# Shaping an antibody Fv against the sulfur carrier ThiS

The bacterial protein ThiS ends in a glycine whose terminal carboxyl group is modified to carry sulfur for thiamine biosynthesis. The site considered here includes that glycine, the tail leading to it, and the neighboring strands and loops. The binder is an antibody Fv. Every structure and outcome below is a computed prediction, with no binding measurement behind it.

Target sequence: MVNSEIRINGRSEPLVHATVADLVAGKGVEPQGRGVAVAVNGQIVPRTAWPDTRLAPGDAVEIVRALKGG

Starting Fv: VH: QVQLVQSGAEVKETGESLNISCKVSGNSFTYLSYSWVRQMPGNGLEWMGRIFPEDSEINYRPSFQGHVTISADKSTSTAYLQWRSLKASDTAMYYCARFNYPIDPDSSELGNSAIWGQGTMVTVSS VL: EIVMTQSPLTLPVTPGAPASISCRSSQSLLDSNGNTYLDWYLQKPGQSPQLLIYLVSNRASGVPDRFSGSGSGTDFTLKISRVEAEDVGVYYCMQSLETRDFGQGTRLEIK

Folding the sequences together gives this model.
Amino acid sequence: MVNSEIRINGRSEPLVHATVADLVAGKGVEPQGRGVAVAVNGQIVPRTAWPDTRLAPGDAVEIVRALKGG
Amino acid sequence: QVQLVQSGAEVKETGESLNISCKVSGNSFTYLSYSWVRQMPGNGLEWMGRIFPEDSEINYRPSFQGHVTISADKSTSTAYLQWRSLKASDTAMYYCARFNYPIDPDSSELGNSAIWGQGTMVTVSS
Amino acid sequence: EIVMTQSPLTLPVTPGAPASISCRSSQSLLDSNGNTYLDWYLQKPGQSPQLLIYLVSNRASGVPDRFSGSGSGTDFTLKISRVEAEDVGVYYCMQSLETRDFGQGTRLEIK
Repeated sequence: MVNSEIRINGRSEPLVHATVADLVAGKGVEPQGRGVAVAVNGQIVPRTAWPDTRLAPGDAVEIVRALKGG
Repeated sequence: QVQLVQSGAEVKETGESLNISCKVSGNSFTYLSYSWVRQMPGNGLEWMGRIFPEDSEINYRPSFQGHVTISADKSTSTAYLQWRSLKASDTAMYYCARFNYPIDPDSSELGNSAIWGQGTMVTVSS
Repeated sequence: EIVMTQSPLTLPVTPGAPASISCRSSQSLLDSNGNTYLDWYLQKPGQSPQLLIYLVSNRASGVPDRFSGSGSGTDFTLKISRVEAEDVGVYYCMQSLETRDFGQGTRLEIK
């Protein structure tokens, strides 16, 4: 938390989530929501791998979603 | 970076069927949405509909519902626009597009901004 | 469907002069998440459309700072502080709150 950070969409935040699944849920992404892509350190993480993909200090995470208008 | 590459120009007659394609590079195809946009000669842009490949949900502009079919093949990262019976008024340029909002500029695959295909010109004569 | 209305439909401009394009939506484009889903596109002659401005006022990568967007709710404006020859083309506003709807387009011409 205070001792570790992660970048999410270019913005530094405290690392408070263990996995990609926990992170995206904390961002209000429904587990079954459509139109969401996640990359960690430039690599796409398939939705099926979100629960098993652990986050580490210094990771660069990108979350892109087709909001509302798709 | 991600590219949307469309199939080539088509010259068809009324009543014929047609399937045009939009192949998306990279590994994000399944997880985002892809739209088709029509531009009739000398006219503006018209959103036709979109598909979410992950669950195959499709939304059509009502005026295109029943006239065209939008589909996707996840295994080939390709979106399709299909007609069962072309009309002369289908003569137009057709674009595929992925609409998303900017993220970290260091991202290599998810990028920032809308990405458009090069267009497919369809000419329908009687 | 959200009706998007642009004015003017044709805009002749002297090189170096400012230009302003209006776009109005039939309903508010403000979402409960605080974002307003209004984007601007330019289609240069013979090319695919390209994103200029997203979410009212954010310039897309590579777009010169002479382009700016503003507005809220239902009323939006695109401004070009000094028109250059390369700015010729058709400008479209687009709502992305609920599916997609484009304005009719504004043809910017050099006179």

Numbering runs sequentially along each chain. Binder residues are marked VH or VL, and unmarked residues belong to ThiS. Each variant is built on, and compared with, the best design so far, called the working design.

Variant 1. VH D55Q replaces a CDR-H2 aspartate that forms a salt bridge with Arg34. With this swap, the Fv is predicted to bind more strongly, and the mutation is kept. The glutamine packs against Arg34, although VH Arg50 now lies near that like charge and VH Tyr31 loses a backbone hydrogen bond to Gly35. With VH Glu57 available to pair with Arg34, a second acid may be unnecessary.

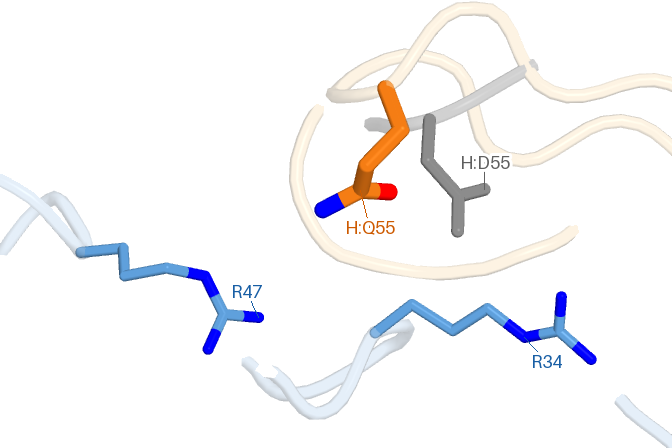
VH D55Q near Arg34 and Arg47, with the old side chain gray, the new one orange and target residues blue. Dashes in these pictures mark polar contacts in a single prediction; the text follows the consensus of the predictions, so the two can differ.

Variant 2. VH N100T + Y101L alters CDR-H3, where the asparagine rests on Val64 and the tyrosine on Arg65 and Leu67. According to the model, binding increases, and both mutations stay. VH Thr100 touches Val64 and Arg65, while VH Leu101 packs on Leu67 and makes a backbone hydrogen bond with Arg65. Together they probably help the loop lie along this target strand.

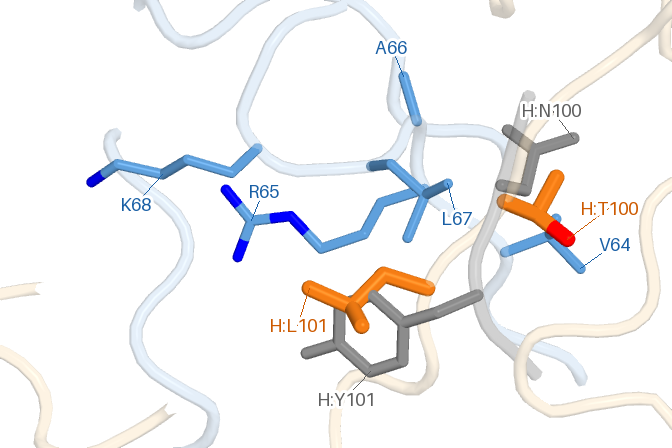
VH N100T + Y101L beside the stretch from Val64 to Lys68.

Variant 3. VH D106S changes a CDR-H3 aspartate with no steady target contact. Relative to the working design, the predicted interaction is weaker, so the aspartate stays. The serine makes no steady contact either, leaving the loss unexplained by contacts.

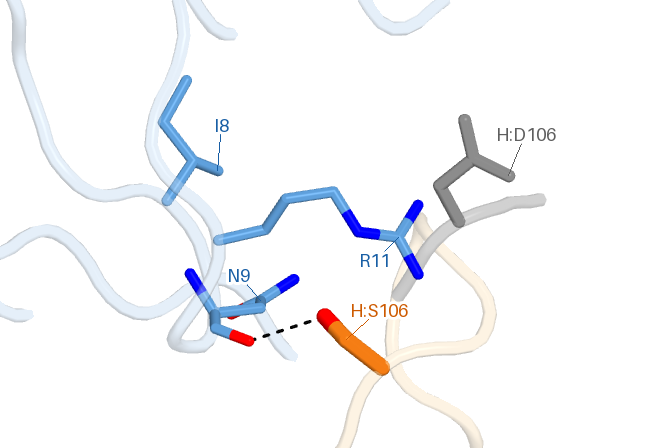
VH D106S near Ile8, Asn9 and Arg11, with the old binder laid onto the new pose.

Variant 4. VH Q55D + S108Q replaces the glutamine lying against Arg34 and a CDR-H3 serine that grazes Glu62. The pair is expected to weaken binding and is discarded. The salt bridge to Arg34 returns, but VH Gln108 finds no steady partner and VH Phe52 loses contact with Gly70. This agrees with variant 1, although either mutation could contribute.

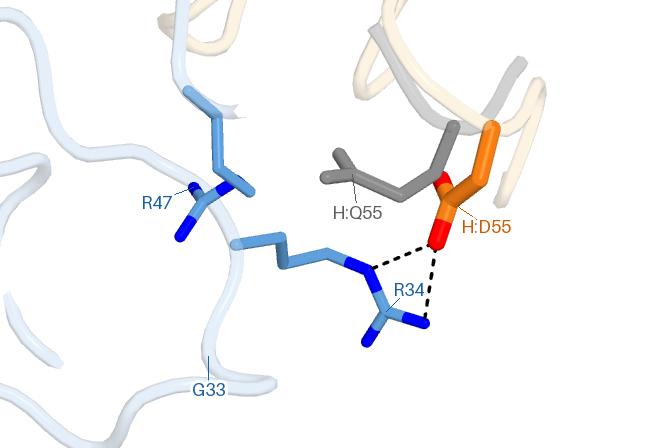
VH Q55D near Gly33, Arg34 and Arg47.

Variant 5. VH Y31K + D104Q changes a CDR-H1 tyrosine that covers Ala37, Ile44 and Pro46 and shares a backbone hydrogen bond with Val36, along with a CDR-H3 aspartate lacking steady contacts. Predicted binding deteriorates sharply, and the pair is rejected. No reliable pose emerges. Lysine plausibly suits this nonpolar patch poorly, but its effect is not isolated.

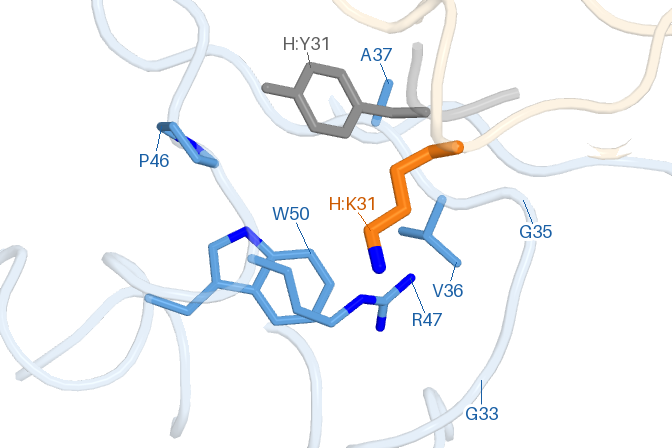
VH Y31K laid onto the earlier pose, near Val36, Ala37, Pro46 and Arg47.

Variant 6. VH Y31F + S35G removes the hydroxyl from that tyrosine and the side chain from a CDR-H1 serine with no steady target contact. Modelled binding drops steeply, so neither is kept. The Fv cannot be placed with confidence. The hydroxyl may matter, or glycine may loosen the loop's base.

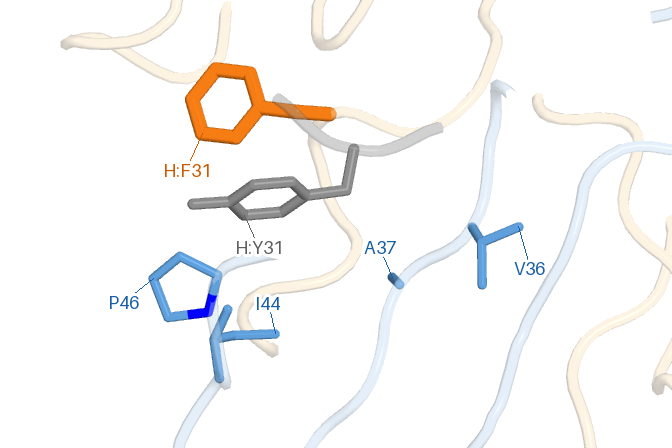
VH Y31F laid onto the earlier pose, near Val36, Ala37, Ile44 and Pro46.

Variant 7. VH R98K + S107A changes two CDR-H3 residues, an arginine that brushes Val64 and a serine with no steady contact. The Fv ends up a far weaker predicted binder, with no trustworthy pose, and both mutations are dropped. Such sparse contacts cannot explain this, though arginine at the base of CDR-H3 often supports the loop's shape.

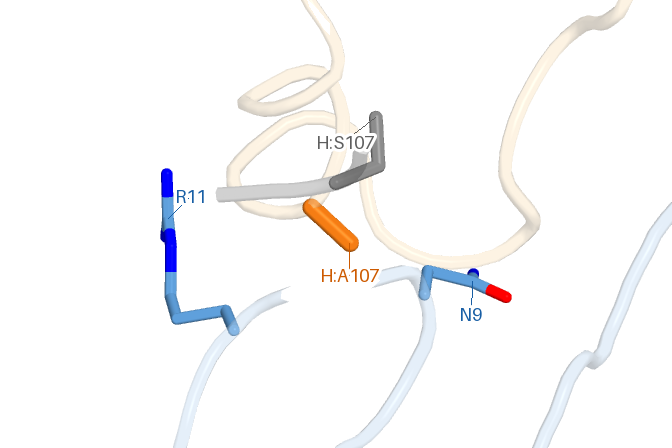
VH S107A near Asn9 and Arg11.

Variant 8. VH S28I + VL D31Y replaces a CDR-H1 serine at the edge of Ala37 and Ile44 and a CDR-L1 aspartate salt-bridged to Lys68. The model indicates a large decrease in binding, and the pair is set aside. The pose is unresolved. Tyrosine cannot balance the lysine's charge, and isoleucine may also crowd its neighbors.

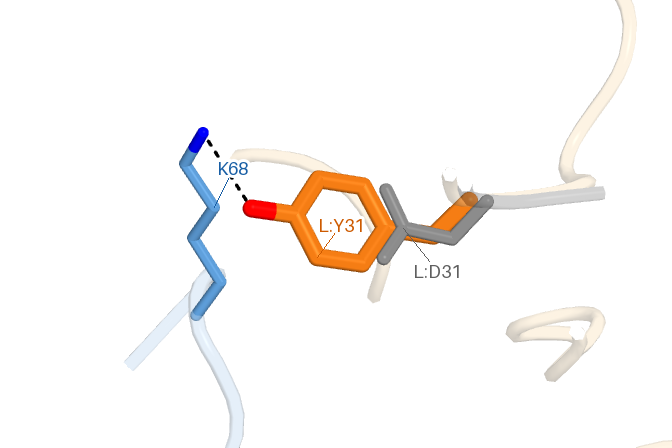
VL D31Y beside Lys68.

Variant 9. VH T100N + D106S replaces the threonine on Val64 and Arg65 and repeats the mutation of variant 3. The predicted interaction is much weaker than the working design's, with no dependable pose, so both are rejected. VH D106S alone cost less, which suggests that threonine contributes in this version of the loop.

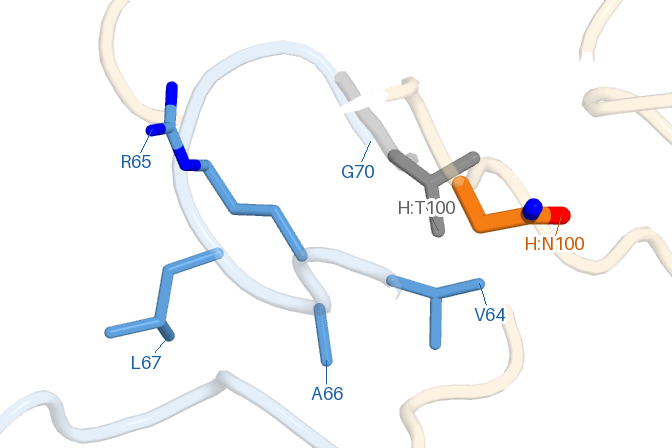
VH T100N near Val64 to Leu67 and Gly70.

Variant 10. VH T100Y changes only that threonine on Val64 and Arg65. The mutation is expected to weaken binding greatly and is discarded. No convincing complex forms in the model. Tyrosine is probably too bulky here, and variant 9 hints that threonine's branched shape matters as well as its size.

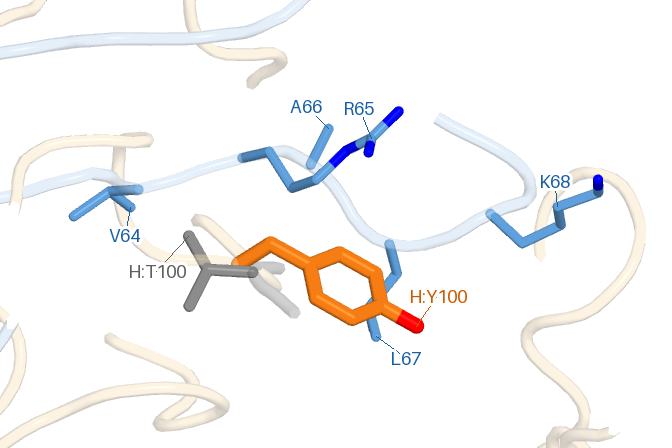
VH T100Y laid onto the earlier pose, beside Val64 to Lys68.

Variant 11. VH R50Y + L110I changes a CDR-H2 arginine that hydrogen-bonds to the Gly69 backbone, packs on Gly70 and sits near Arg34, plus a CDR-H3 leucine touching Glu62. Computed binding deteriorates severely, the pose is uncertain, and neither is retained. The arginine's hold on the tail may outweigh its repulsion from Arg34, though isoleucine could also disturb CDR-H3.

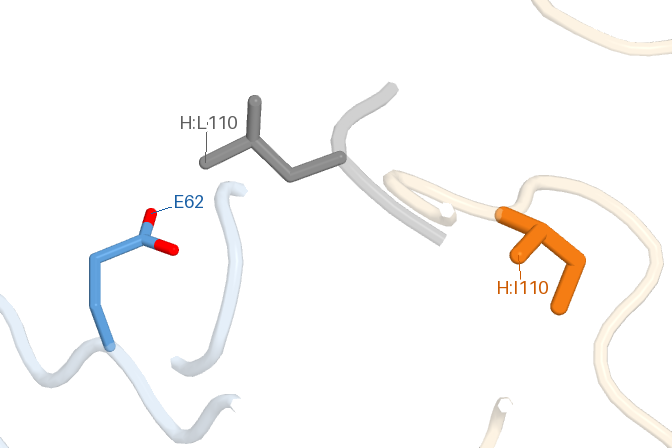
VH L110I laid onto the earlier pose, beside Glu62.

Variant 12. VH Q55L + L101Y replaces the glutamine on Arg34 and the leucine that contacts Arg65 and Leu67. Predicted binding falls a long way, and the working design stands. There is no reliable pose. Earlier designs accommodated VH Tyr101, so the cause may be leucine beside the charged Arg34, or tyrosine fitting poorly next to VH Thr100.

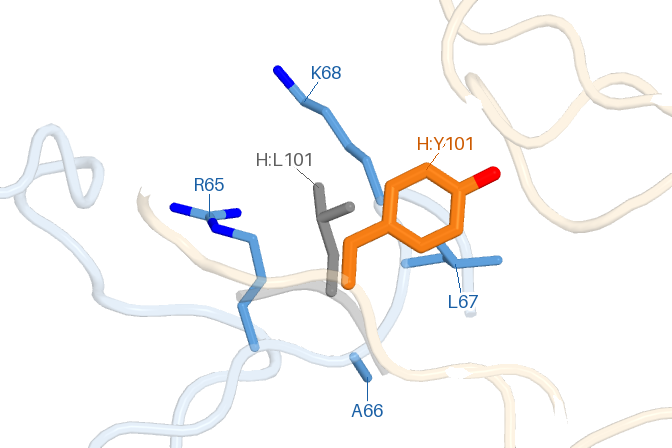
VH L101Y beside Arg65 to Lys68.

Variant 13. VH N112H + VL D39L changes a CDR-H3 asparagine with no steady contact and a CDR-L1 aspartate that just reaches Leu67. The result is a stronger predicted binder, and both are carried forward. VH His112 makes no steady contact, but VL Leu39 and VL Tyr37 now pack on Leu67. VL Ser96 hydrogen-bonds to the Lys68 backbone, and VL Leu97 packs against Lys68. A more nonpolar pocket for Leu67 is the likely reason, although the histidine may help indirectly.

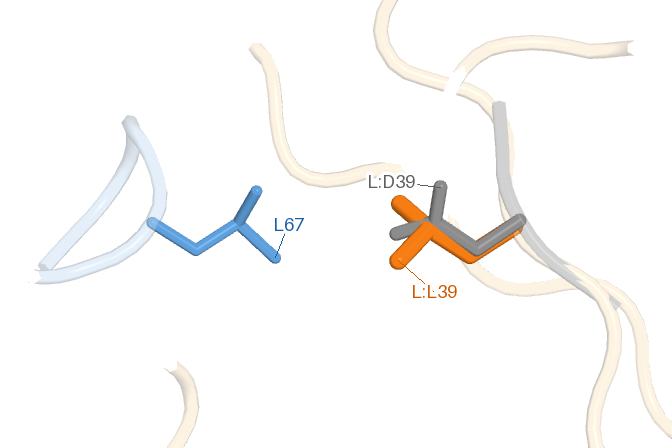
VL D39L beside Leu67.

Variant 14. VH E54D + VL L39K shortens a CDR-H2 glutamate salt-bridged to Arg47 and replaces the leucine on Leu67. According to the model, binding decreases greatly, and the pair is rejected. No credible pose remains. Lysine would put a charge beside Leu67, and aspartate may fall short of Arg47.

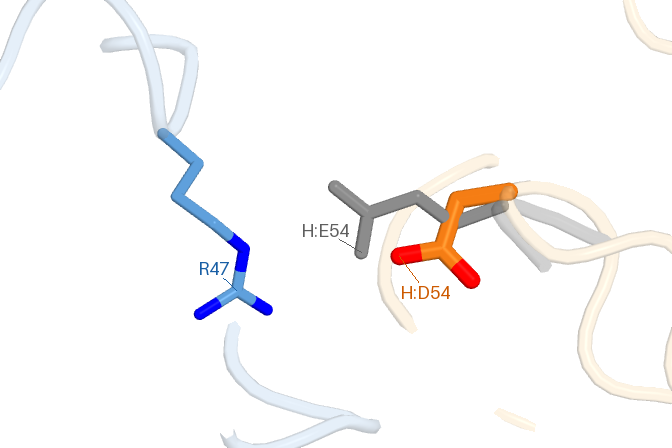
VH E54D laid onto the earlier pose, beside Arg47.

Variant 15. VH P102T + VL R100V changes a CDR-H3 proline that skims Asn9 and Ile63, and a CDR-L3 arginine that packs on Leu67 and hydrogen-bonds to the backbone of Leu67, Lys68 and Gly70. The predicted interaction is stronger, and both join the working design. VH Thr102 packs on Asn9, VL Val100 only grazes Gly69 and Gly70, and VH Ile103 leaves Val29 and Ile63. With so much lost, contacts do not readily explain the gain, though CDR-H3 may settle more comfortably without proline.

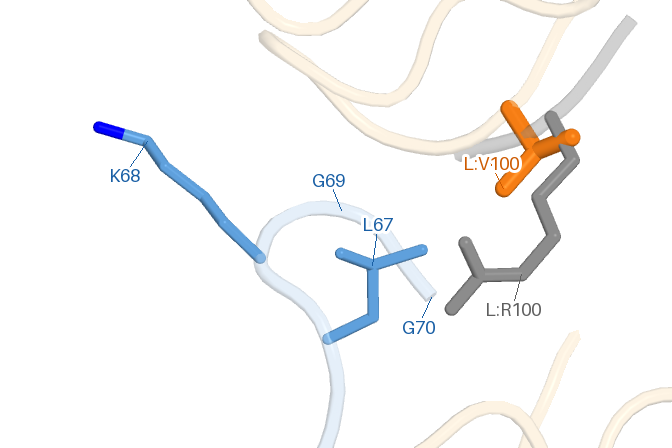
VL R100V beside Leu67 to Gly70.

Variant 16. VH S35A + VL S96N changes a serine that brushes Gly70 and a CDR-L3 serine that packs on Leu67 and hydrogen-bonds to the backbone of Lys68 and Gly69. Binding is expected to weaken greatly, so both serines stay. VH Ala35 packs on Gly70, and VL Asn96 still reaches Leu67 and Gly69 but loses the Lys68 bond. VH Arg50 switches from Gly69 to Lys68, VH Trp47 bonds to Gly69, and VH Ser33 releases Gly70. The tail apparently shifts into a less favorable arrangement.

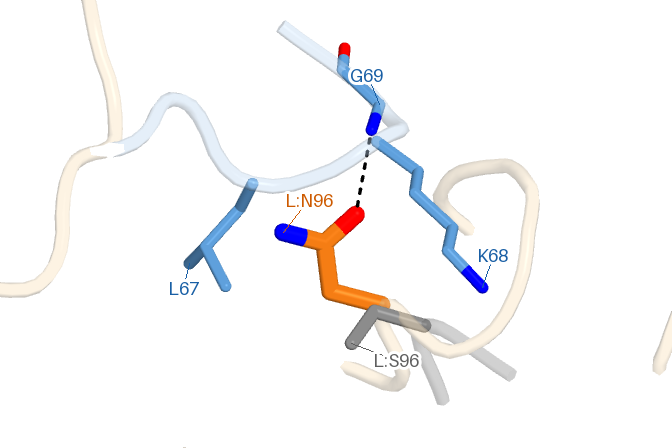
VL S96N beside Leu67, Lys68 and Gly69.

Variant 17. VH N27V + S107W replaces a CDR-H1 asparagine resting on Ile44 and a serine in light contact with Gly26 and Lys27. Predicted binding deteriorates, and neither is kept. VH Val27 still packs on Ile44, while VH Trp107 merely grazes Lys27. VH Ile103 regains Ile63, but VH Thr102 loses Asn9. The tryptophan may displace the loop while burying little surface itself.

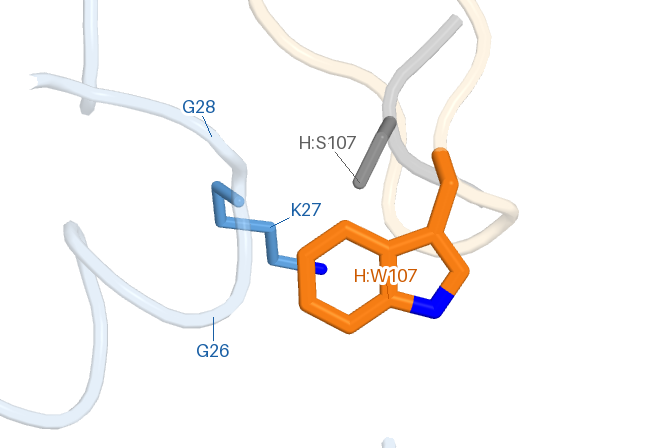
VH S107W near Gly26, Lys27 and Gly28.

The best design overall is variant 15, carrying VH D55Q + N100T + Y101L + P102T + N112H and VL D39L + R100V. It is predicted to bind far better than the starting Fv, with a confidently modelled interface.

Final Fv: VH: QVQLVQSGAEVKETGESLNISCKVSGNSFTYLSYSWVRQMPGNGLEWMGRIFPEQSEINYRPSFQGHVTISADKSTSTAYLQWRSLKASDTAMYYCARFTLTIDPDSSELGHSAIWGQGTMVTVSS VL: EIVMTQSPLTLPVTPGAPASISCRSSQSLLDSNGNTYLLWYLQKPGQSPQLLIYLVSNRASGVPDRFSGSGSGTDFTLKISRVEAEDVGVYYCMQSLETVDFGQGTRLEIK

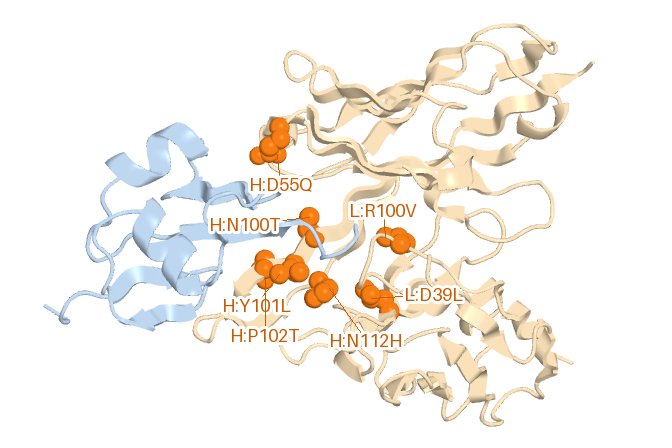
The final complex, with ThiS pale blue, the Fv pale orange and side chains that differ from the start as orange spheres.

The predictions favor a binder that follows the final strand and tail of ThiS. VH Phe99 and VH Leu101 pair with its backbone, with a compact, branched VH Thr100 between them. Leu67 is best met by nonpolar and aromatic side chains: VH Phe99, VH Leu101, VL Tyr37 and VL Leu39. VH Ser33, VH Arg50 and VL Ser96 hydrogen-bond to the tail's backbone, while VH Tyr31 covers Ala37, Ile44 and Pro46.

Around this core, the favored design pairs acids with basic residues: VH Glu54 with Arg47, VH Glu57 with Arg34, VH Asp104 with Arg11, and VL Asp31 with Lys68. At VH 55, neutral, polar glutamine is preferred to another acid. The predictions argue against bulk at VH 100, charge beside Leu67 at VL 39, and disturbing the serines around the tail, though the last two lessons rest on paired mutations. They also favor keeping VH Asp106, which appears to matter without steadily touching the target.